A binder for this bacterial metallopeptidase family protein faced a chemically mixed site, where acidic loops and a histidine-bearing helix lay alongside leucines, a proline and a tryptophan. The problem was to cover the greasy patches while giving the nearby polar groups suitable partners.

Target sequence: MDSSDRKSRRDEFDDLLRDAIEKLPPEVRRLVDEVPIIVDDEPWPELLREMNLPVSSESDLCGLHWGIPLNEKSSMSDQPDTPRIHLFRGPIVRLAGSNRRELKRQIQITLIHEIGHLFGLTEERLAELGYE

Starting nanobody: QVQLQESGGGLVQAGGSLRLSCAASGYSVSFYDIGWYRQAPGKEREFVAAIFRGGTTVYADSVKGRFTISRDNAKNTVYLQMNSLKPEDTAVYYCAAIPSGPGGLRYWGQGTQVTVSS

Computed backbone of the complex, before any changes:
């Protein structure tokens, strides 16, 4: 795959992600309006170490949220981390394979699960939103 | 909230085998990255193996070649097949969903004891 093909695939991913964000159910959209959604190609080494995962290309993490879930903040919160969501293009594309419909689906699933965990939504609630 | 239950631990002689199970309820294991971790007395909990939702697996160096992680979506269960067990594998083994960054490993099972006698 040459560099022009890699750039085109990144653009396709980013367009599908933008579309997924725009189509979030209204109650979810309001929750995430102030939270950055950051896209990287691969998980970085320091992240993997903090998650107690091997620093290896095989640690195929699709996404994460950063920060203490809002429903679990305590009166003794001393960590001023800004909430944010990360998605990783490489792992998501590898999971989806070459099918554009499946890529769109995996982007949606990854996005809503990270949102759900950041905002403390239950797995039952996530299933009700149609993002199983 | 997600519920994970480990089982399959026990006493086994060195060189023997055990299969641990991590059964999930309230969600499909196919949506999560699932990891096995272990904690020996007086030591910190350490990574053993993980299976990512795309099927990729990763192992700690100390168990590579001896342990195999797998997922059975029909039974909603993740397994850890442990072969060629050594006394240093003695620990409480925990499964966990791996959903998030720092401070985010929040879905642990109660653990299952594995004791390997020499």
């Amino acid at each position: 795959m040459d560099s022009s093909d890699r750039k085109s695939r990144r653009d396709e991913f980013d367009d599908l992600l933008r579309d997924a964000i725009e189509k979030l159910p209204p109650e979810v959209r309001r929750l995430v309006d102030e939270v950055p959604i950051i896209v990287d190609d691969e998980p970085w080494p320091e992240l993997l170490r903090e998650m107690n995962l091997p620093v290896s290309s095989e640690s195929d993490l699709c996404g994460l949220h950063w920060g203490i879930p809002l429903n679990e903040k305590s009166s003794m919160s001393d960590q001023p981390d800004t909430p944010r969501i990360h998605l990783f293009r490489g792992p998501i594309v590898r999971l989806a394979g070459s099918n554009r419909r499946e890529l769109k689906r995996q982007i949606q699933i990854t996005l809503i699960h990270e949102i759900g965990h950041l905002f403390g939504l239950t797995e039952e609630r996530l299933a009700e939103l149609g993002y199983e | 909230q997600v519920q994970l239950q480990e089982s399959g631990g026990g006493l086994v002689q060195a060189g023997g085998s055990l299969r641990l199970s991590c059964a999930a309820s309230g969600y499909s294991v196919s949506f999560y990255d699932i990891g096995w971790y272990r904690q020996a007395p007086g030591k910190e909990r350490e990574f053993v193996a993980a299976i990512f939702r795309g099927g990729t697996t990763v192992y700690a160096d100390s168990v590579k070649g001896r342990f195999t992680i797998s997922r059975d979506n029909a039974k909603n269960t993740v397994y850890l097949q442990m072969n060629s067990l050594k006394p240093e594998d003695t620990a409480v083994y925990y499964c966990a969903a791996i959903p998030s960054g720092p401070g985010g490993l929040r879905y642990w099972g109660q653990g299952t004891q594995v004791t390997v006698s020499s």

Residues are numbered sequentially along each chain, not by an antibody scheme. All structures were computed, and every outcome was a judgment of a predicted interface, not a measurement.

In the starting model, the binder's first loop, CDR1, lay against the target's His113, His117 and Glu123. CDR2 covered the target loop from Leu53 to Leu61, helped by framework residues Tyr37 and Phe47, while CDR3 ran beside the target strand carrying His65 and Trp66. Each round mutated the best design so far and was compared with it.

## Round 1: CDR2 and CDR3

Mutating valine 58 to threonine, proline 102 to phenylalanine and arginine 106 to alanine made the design rank far worse. The model no longer placed the binder with confidence. Val58 had rested on the target's Pro54 and Glu58, and Pro102 on its Glu50 and Trp66, while Arg106 had no consistent partner. Adding polarity at the first contact or bulk at the second may have hurt, but the effects could not be separated.

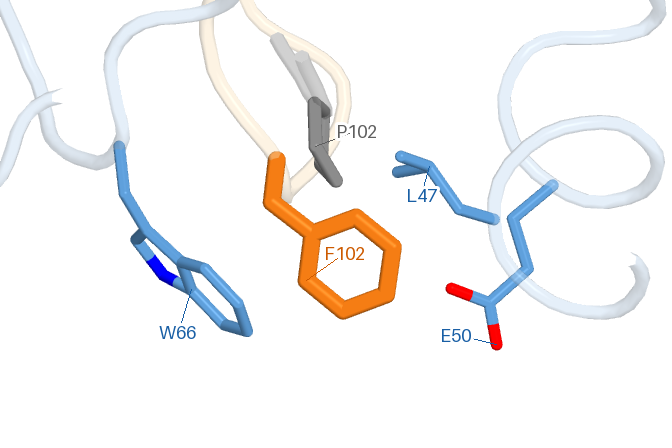
Proline 102 to phenylalanine near target Leu47, Glu50 and Trp66, with the old side chain gray, the new one orange and the target's residues blue. In every panel, a dashed line is a polar contact in that particular model; the text goes by what most predictions agree on, which may be fewer bonds.

## Round 2: Neighbours in CDR2

Predicted affinity fell sharply with phenylalanine 52 to leucine and arginine 53 to glutamine. No reliable binding geometry emerged. Phe52 had lain against the target's Leu53, Ser59, Asp60 and Leu61, whereas Arg53 only grazed its Cys62 and Thr110. Leucine is hydrophobic too, but lacks the broad, flat face that this stretch may have needed.

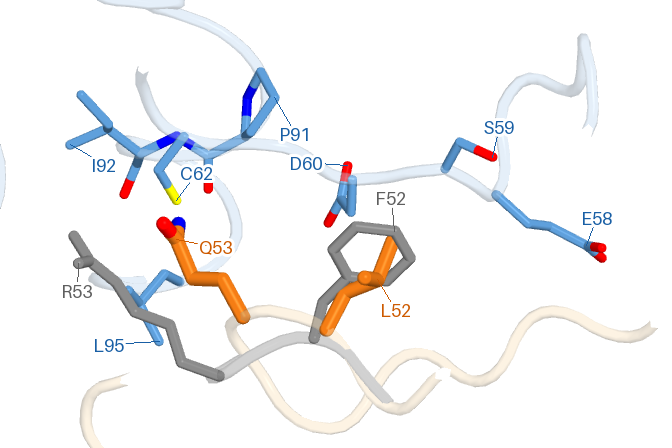
Phenylalanine 52 to leucine and arginine 53 to glutamine, overlaid on the earlier pose near target Ser59, Asp60 and Cys62.

## Round 3: Three aromatic residues

With phenylalanine 31 to serine, tyrosine 32 to threonine and tyrosine 59 to valine, the design was much less likely to bind, by the model. Its position became uncertain. Phe31 had covered the target's His113 and Glu132, Tyr32 had leaned on His117, and Tyr59 had only brushed Pro54. Shortening both CDR1 side chains together plausibly left the target's helix uncovered.

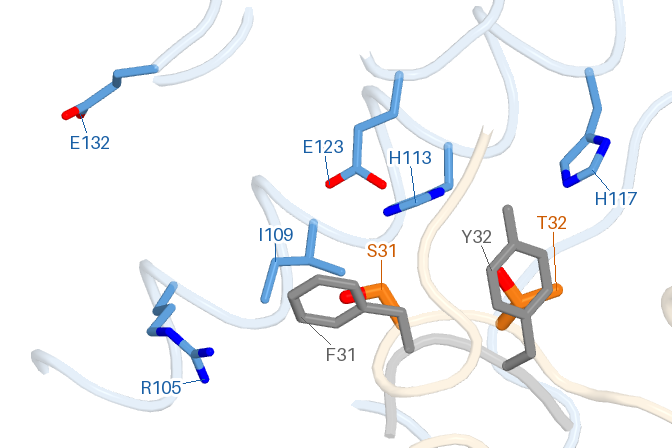
Phenylalanine 31 to serine and tyrosine 32 to threonine beside target His113, His117 and Glu132.

## Round 4: Along CDR1

Glycine 26 to leucine and phenylalanine 31 to tyrosine left the ranking about the same. Like the glycine, Leu26 hardly reached the target's Glu123. Tyr31 kept the ring's contacts with His113 and Glu132 and added Glu123, while the binder's Tyr27 gained the target's Thr122. The extra contacts brought no clear benefit, and the starting design was kept.

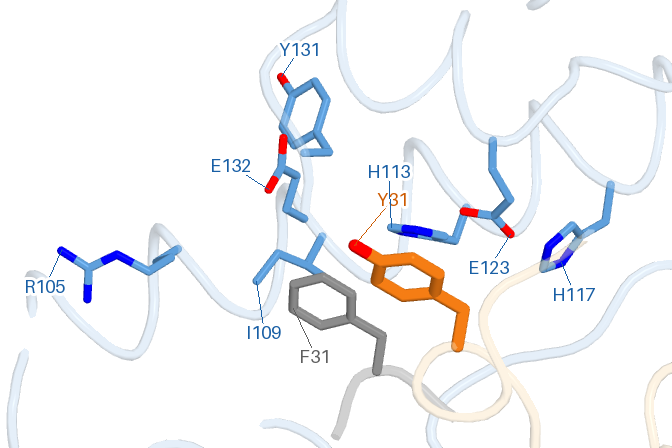
Phenylalanine 31 to tyrosine among target His113, Glu123 and Glu132.

## Round 5: CDR1 and CDR2

Tyrosine 32 to lysine, paired with phenylalanine 52 to leucine, greatly decreased predicted affinity. The model settled on no dependable arrangement. The rings that had met the target's His117 and its Leu53 to Leu61 loop were both gone. Lysine may have been a poor neighbour for histidine, but the leucine shared with round 2 was also a suspect.

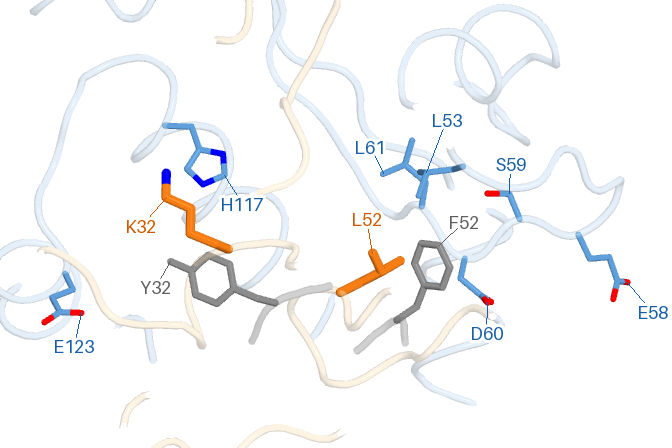
Tyrosine 32 to lysine and phenylalanine 52 to leucine, with target His117, Leu53 and Leu61.

## Round 6: Positions 52, 54 and 106

The combination of phenylalanine 52 to leucine, glycine 54 to aspartate and arginine 106 to valine ranked far worse. The binder could not be placed reliably. Besides losing the Phe52 ring, it gained a charge where Gly54 had skimmed the target's hydrophobic Leu95. Aspartate also allows fewer backbone shapes than glycine, so it may have strained CDR2. Arg106 had offered no steady contact to lose.

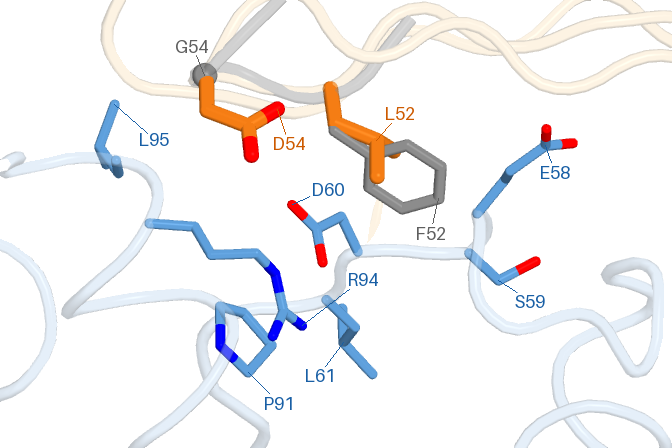
Phenylalanine 52 to leucine and glycine 54 to aspartate, superimposed on the earlier pose near target Asp60, Leu61 and Leu95.

## Round 7: Positions 53 and 58

After arginine 53 to glutamine and valine 58 to methionine, predicted affinity dropped steeply. The modelled placement was doubtful even though Phe52 remained. Methionine may have fitted less neatly than compact valine against the target's Pro54 and Glu58. Alternatively, Arg53 may have mattered more than its faint contacts with Cys62 and Thr110 implied.

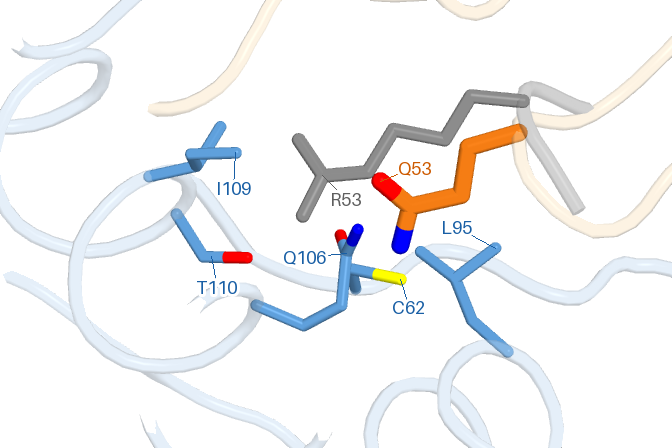
Arginine 53 to glutamine, laid onto the earlier pose near target Cys62, Leu95 and Thr110.

## Round 8: Positions 53, 56 and 100

By the model, binding became far less likely with arginine 53 to valine, threonine 56 to asparagine and serine 100 to glutamine. No convincing complex formed. Thr56 had sat against the target's Glu58 and Asp60, hydrogen bonding to the latter, and Ser100 had nestled against His65. Glutamine may have crowded that strand, although the loss of Arg53 again clouded the explanation.

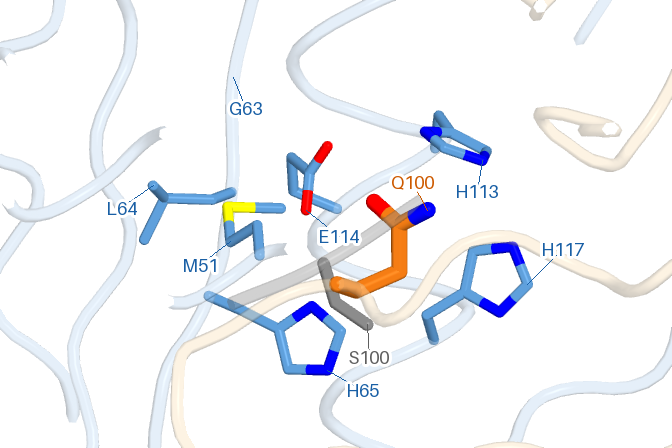
Serine 100 to glutamine near target Leu64, His65 and Glu114.

## Round 9: CDR1 and CDR3

Valine 29 to phenylalanine and proline 99 to serine produced a design that ranked better. Position 29 had no steady target contact before or after. Pro99 had only grazed the target's Leu64, whereas Ser99 made a backbone hydrogen bond to His65. Elsewhere, the binder's Phe31 gained the target's Ile109, Tyr32 gained His113, and Arg53 hydrogen bonded to the target's Gln106.

Replacing proline frees a backbone NH and relaxes the chain, which may have helped CDR3 meet the strand. Phe29 could also have reshaped CDR1, so neither earned sole credit. Both were carried forward in the new best design so far.

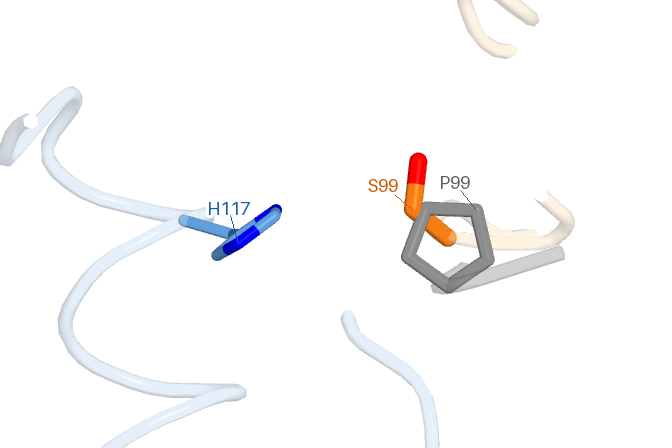
Proline 99 to serine, shown with target His117.

## Round 10: Positions 28, 33 and 99

Serine 28 to lysine, aspartate 33 to glutamine and serine 99 to glutamine caused a large decrease in predicted affinity. The model lost confidence in the complex. Ser28 had hydrogen bonded to the target's Glu123 and touched Tyr131, Asp33 had brushed Leu61, and Ser99 had bonded to His65. Every replacement was larger, so crowding was one possible cause.

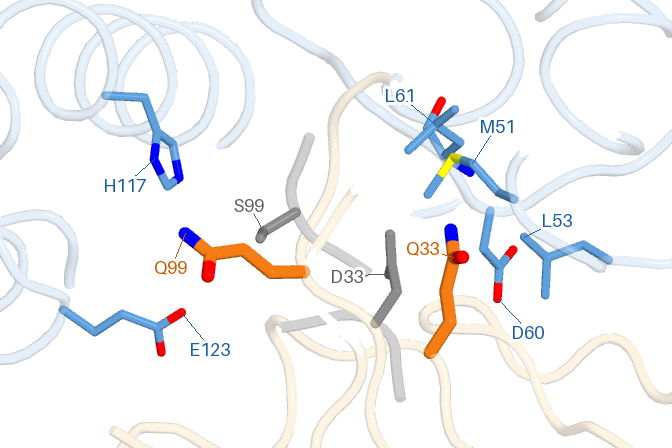
Serine 99 to glutamine and aspartate 33 to glutamine, with target Leu53, Leu61 and His117.

## Round 11: Charges in CDR1

Predicted affinity held roughly steady with phenylalanine 31 to arginine and tyrosine 32 to glutamate. Arg31 preserved packing on the target's Ile109 and Tyr131 and hydrogen bonded to the Glu132 backbone, but approached the like-charged Arg105. Tyr32 had hydrogen bonded to His117 and Glu123, whereas Glu32 bonded to His113 and His117. The binder's Tyr27 also gained His117. Gains and costs may have cancelled, and neither mutation was kept.

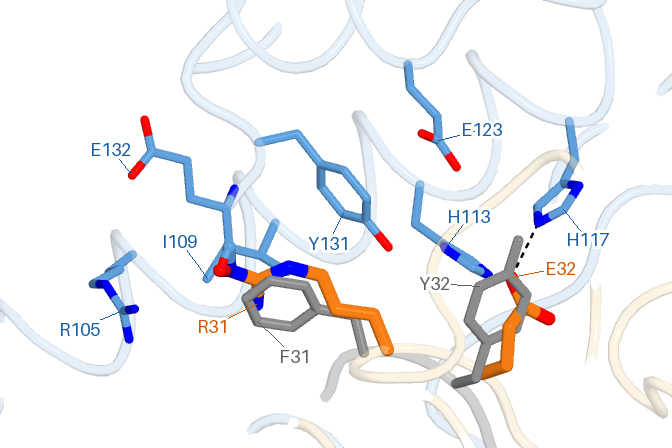
Phenylalanine 31 to arginine and tyrosine 32 to glutamate near target Arg105, His113 and His117.

## Round 12: Positions 54, 56 and 106

A design carrying glycine 54 to aspartate, threonine 56 to serine and arginine 106 to isoleucine ranked far worse. It found no trustworthy orientation. Thr56 had packed against the target's Glu58 and Asp60, Gly54 had scarcely met Leu95, and Arg106 still lacked a regular partner. These contacts explained little, although the same positions, 54 and 106, had changed in round 6.

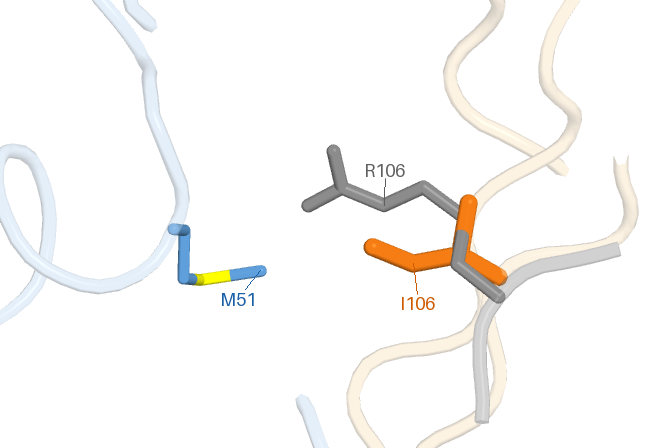
Arginine 106 to isoleucine, overlaid on the earlier pose near target Met51.

## Round 13: Positions 31 and 56

Phenylalanine 31 to arginine with threonine 56 to serine was about as likely to bind, by the model. Position 31 shifted from the target's Ile109, Tyr131 and Glu132 to His113. Ser56 traded threonine's packing for a hydrogen bond to the Glu58 backbone. Neither was kept, but the tolerance of serine suggested that round 12's loss owed more to its other mutations.

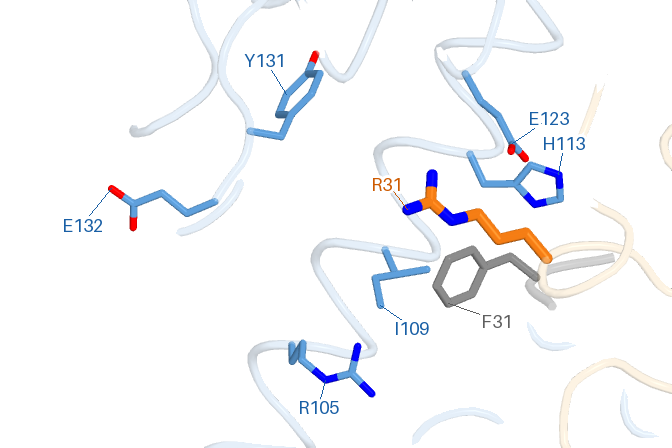
Phenylalanine 31 to arginine near target Ile109, His113 and Tyr131.

## Round 14: Positions 27 and 52

Tyrosine 27 to phenylalanine and phenylalanine 52 to leucine lowered predicted affinity greatly. The binder's placement was again unreliable. Tyr27 had rested on the target's Glu123, Glu124 and Ala127, and its replacement removed only a hydroxyl. Suspicion therefore fell mainly on losing the Phe52 ring from the Leu53 to Leu61 loop, though that mutation was never tested alone.

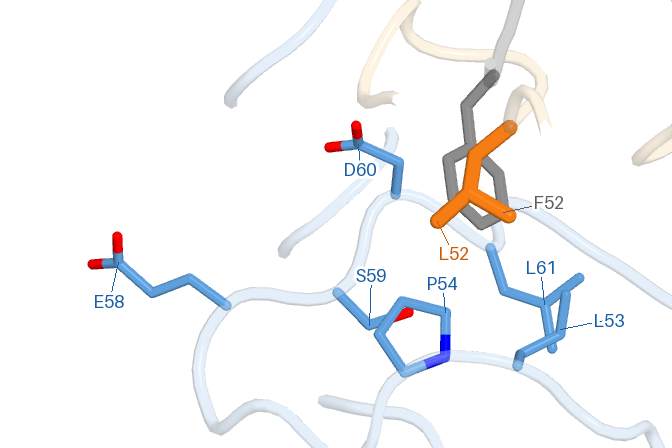
Phenylalanine 52 to leucine against target Leu53, Ser59, Asp60 and Leu61.

## Round 15: Within CDR2

With arginine 53 to phenylalanine and threonine 56 to lysine, the design ranked worse. Phe53 retained packing on the target's Cys62 and Leu95 and added Ile109, but lost arginine's hydrogen bonds to Gln106 and Thr110. Lys56 formed a salt bridge with Asp60, yet left Glu58 and came near the target's Arg94. Lost hydrogen bonds and charge repulsion may have outweighed the new contacts.

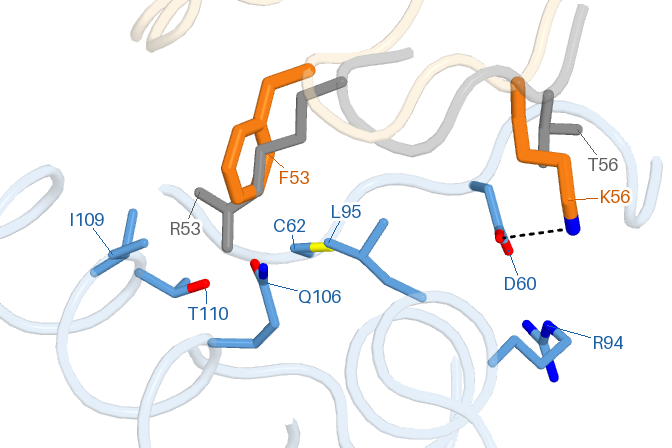
Arginine 53 to phenylalanine and threonine 56 to lysine near target Asp60, Arg94, Leu95 and Gln106.

## Round 16: Across CDR1

Predicted affinity rose with tyrosine 27 to threonine, serine 28 to alanine and tyrosine 32 to glutamate. Thr27 gave up tyrosine's target contacts, and Ala28 packed on the target's Glu123 instead of hydrogen bonding to it. Glu32 bonded to His113 and His117, as a carboxylate can with histidine NH groups. Meanwhile, the binder's Arg53 lost the target's Cys62 and Gln106.

Glu32 had made the same bonds in round 11 without a net gain, so the benefit may have depended on keeping Phe31 or trimming positions 27 and 28. All three mutations were kept.

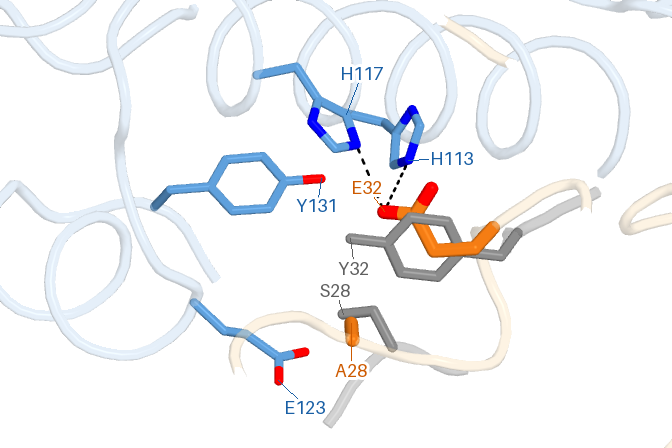
Tyrosine 32 to glutamate and serine 28 to alanine, with target His113, His117 and Glu123.

## What the predictions favored

The best design overall combined the mutations of rounds 9 and 16. It ranked far better than the start, with a moderately confident predicted interface.

Final design: QVQLQESGGGLVQAGGSLRLSCAASGTAFSFEDIGWYRQAPGKEREFVAAIFRGGTTVYADSVKGRFTISRDNAKNTVYLQMNSLKPEDTAVYYCAAISSGPGGLRYWGQGTQVTVSS

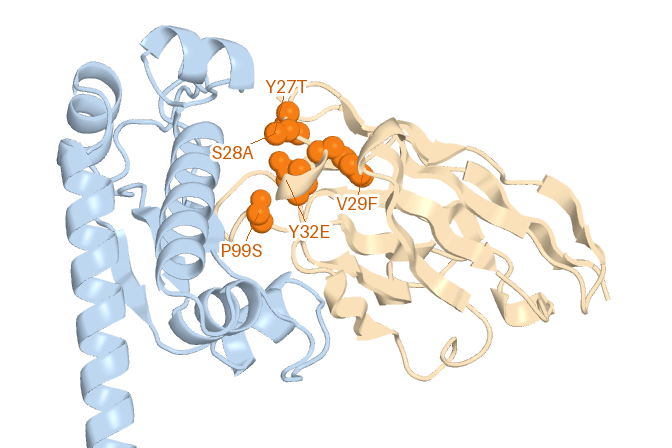
The whole final complex, with the target pale blue, the binder pale orange and side chains that differ from the start as orange spheres.

Along the target's His65 strand, the predictions favored small residues at binder positions 99 to 101, where Ser99 and Gly101 paired backbone to backbone with His65. Pro102 then packed against the target's Leu47, Glu50, Met51 and Trp66. At the helix, they favored a hydrogen-bond acceptor, Glu32, facing His113 and His117, beside a large residue at 31, where phenylalanine, tyrosine and arginine were all tolerated.

Against the target's Asn52 to Leu61 loop, they favored aromatic Phe52, compact Val58 and a small hydroxyl side chain at 56, supported by Tyr37 and Phe47. Both binder arginines, 53 and 106, appeared worth keeping: in the final model, Arg53 formed a salt bridge with the target's Glu114, and Arg106 hydrogen bonded to its Met51 backbone.

Because mutations always came in groups, the warnings were inferences. The predictions argued against leucine at 52, aspartate at 54, glutamine at 99 or 100, shrinking 31 and 32 together, and replacing Arg53, Val58 or Arg106.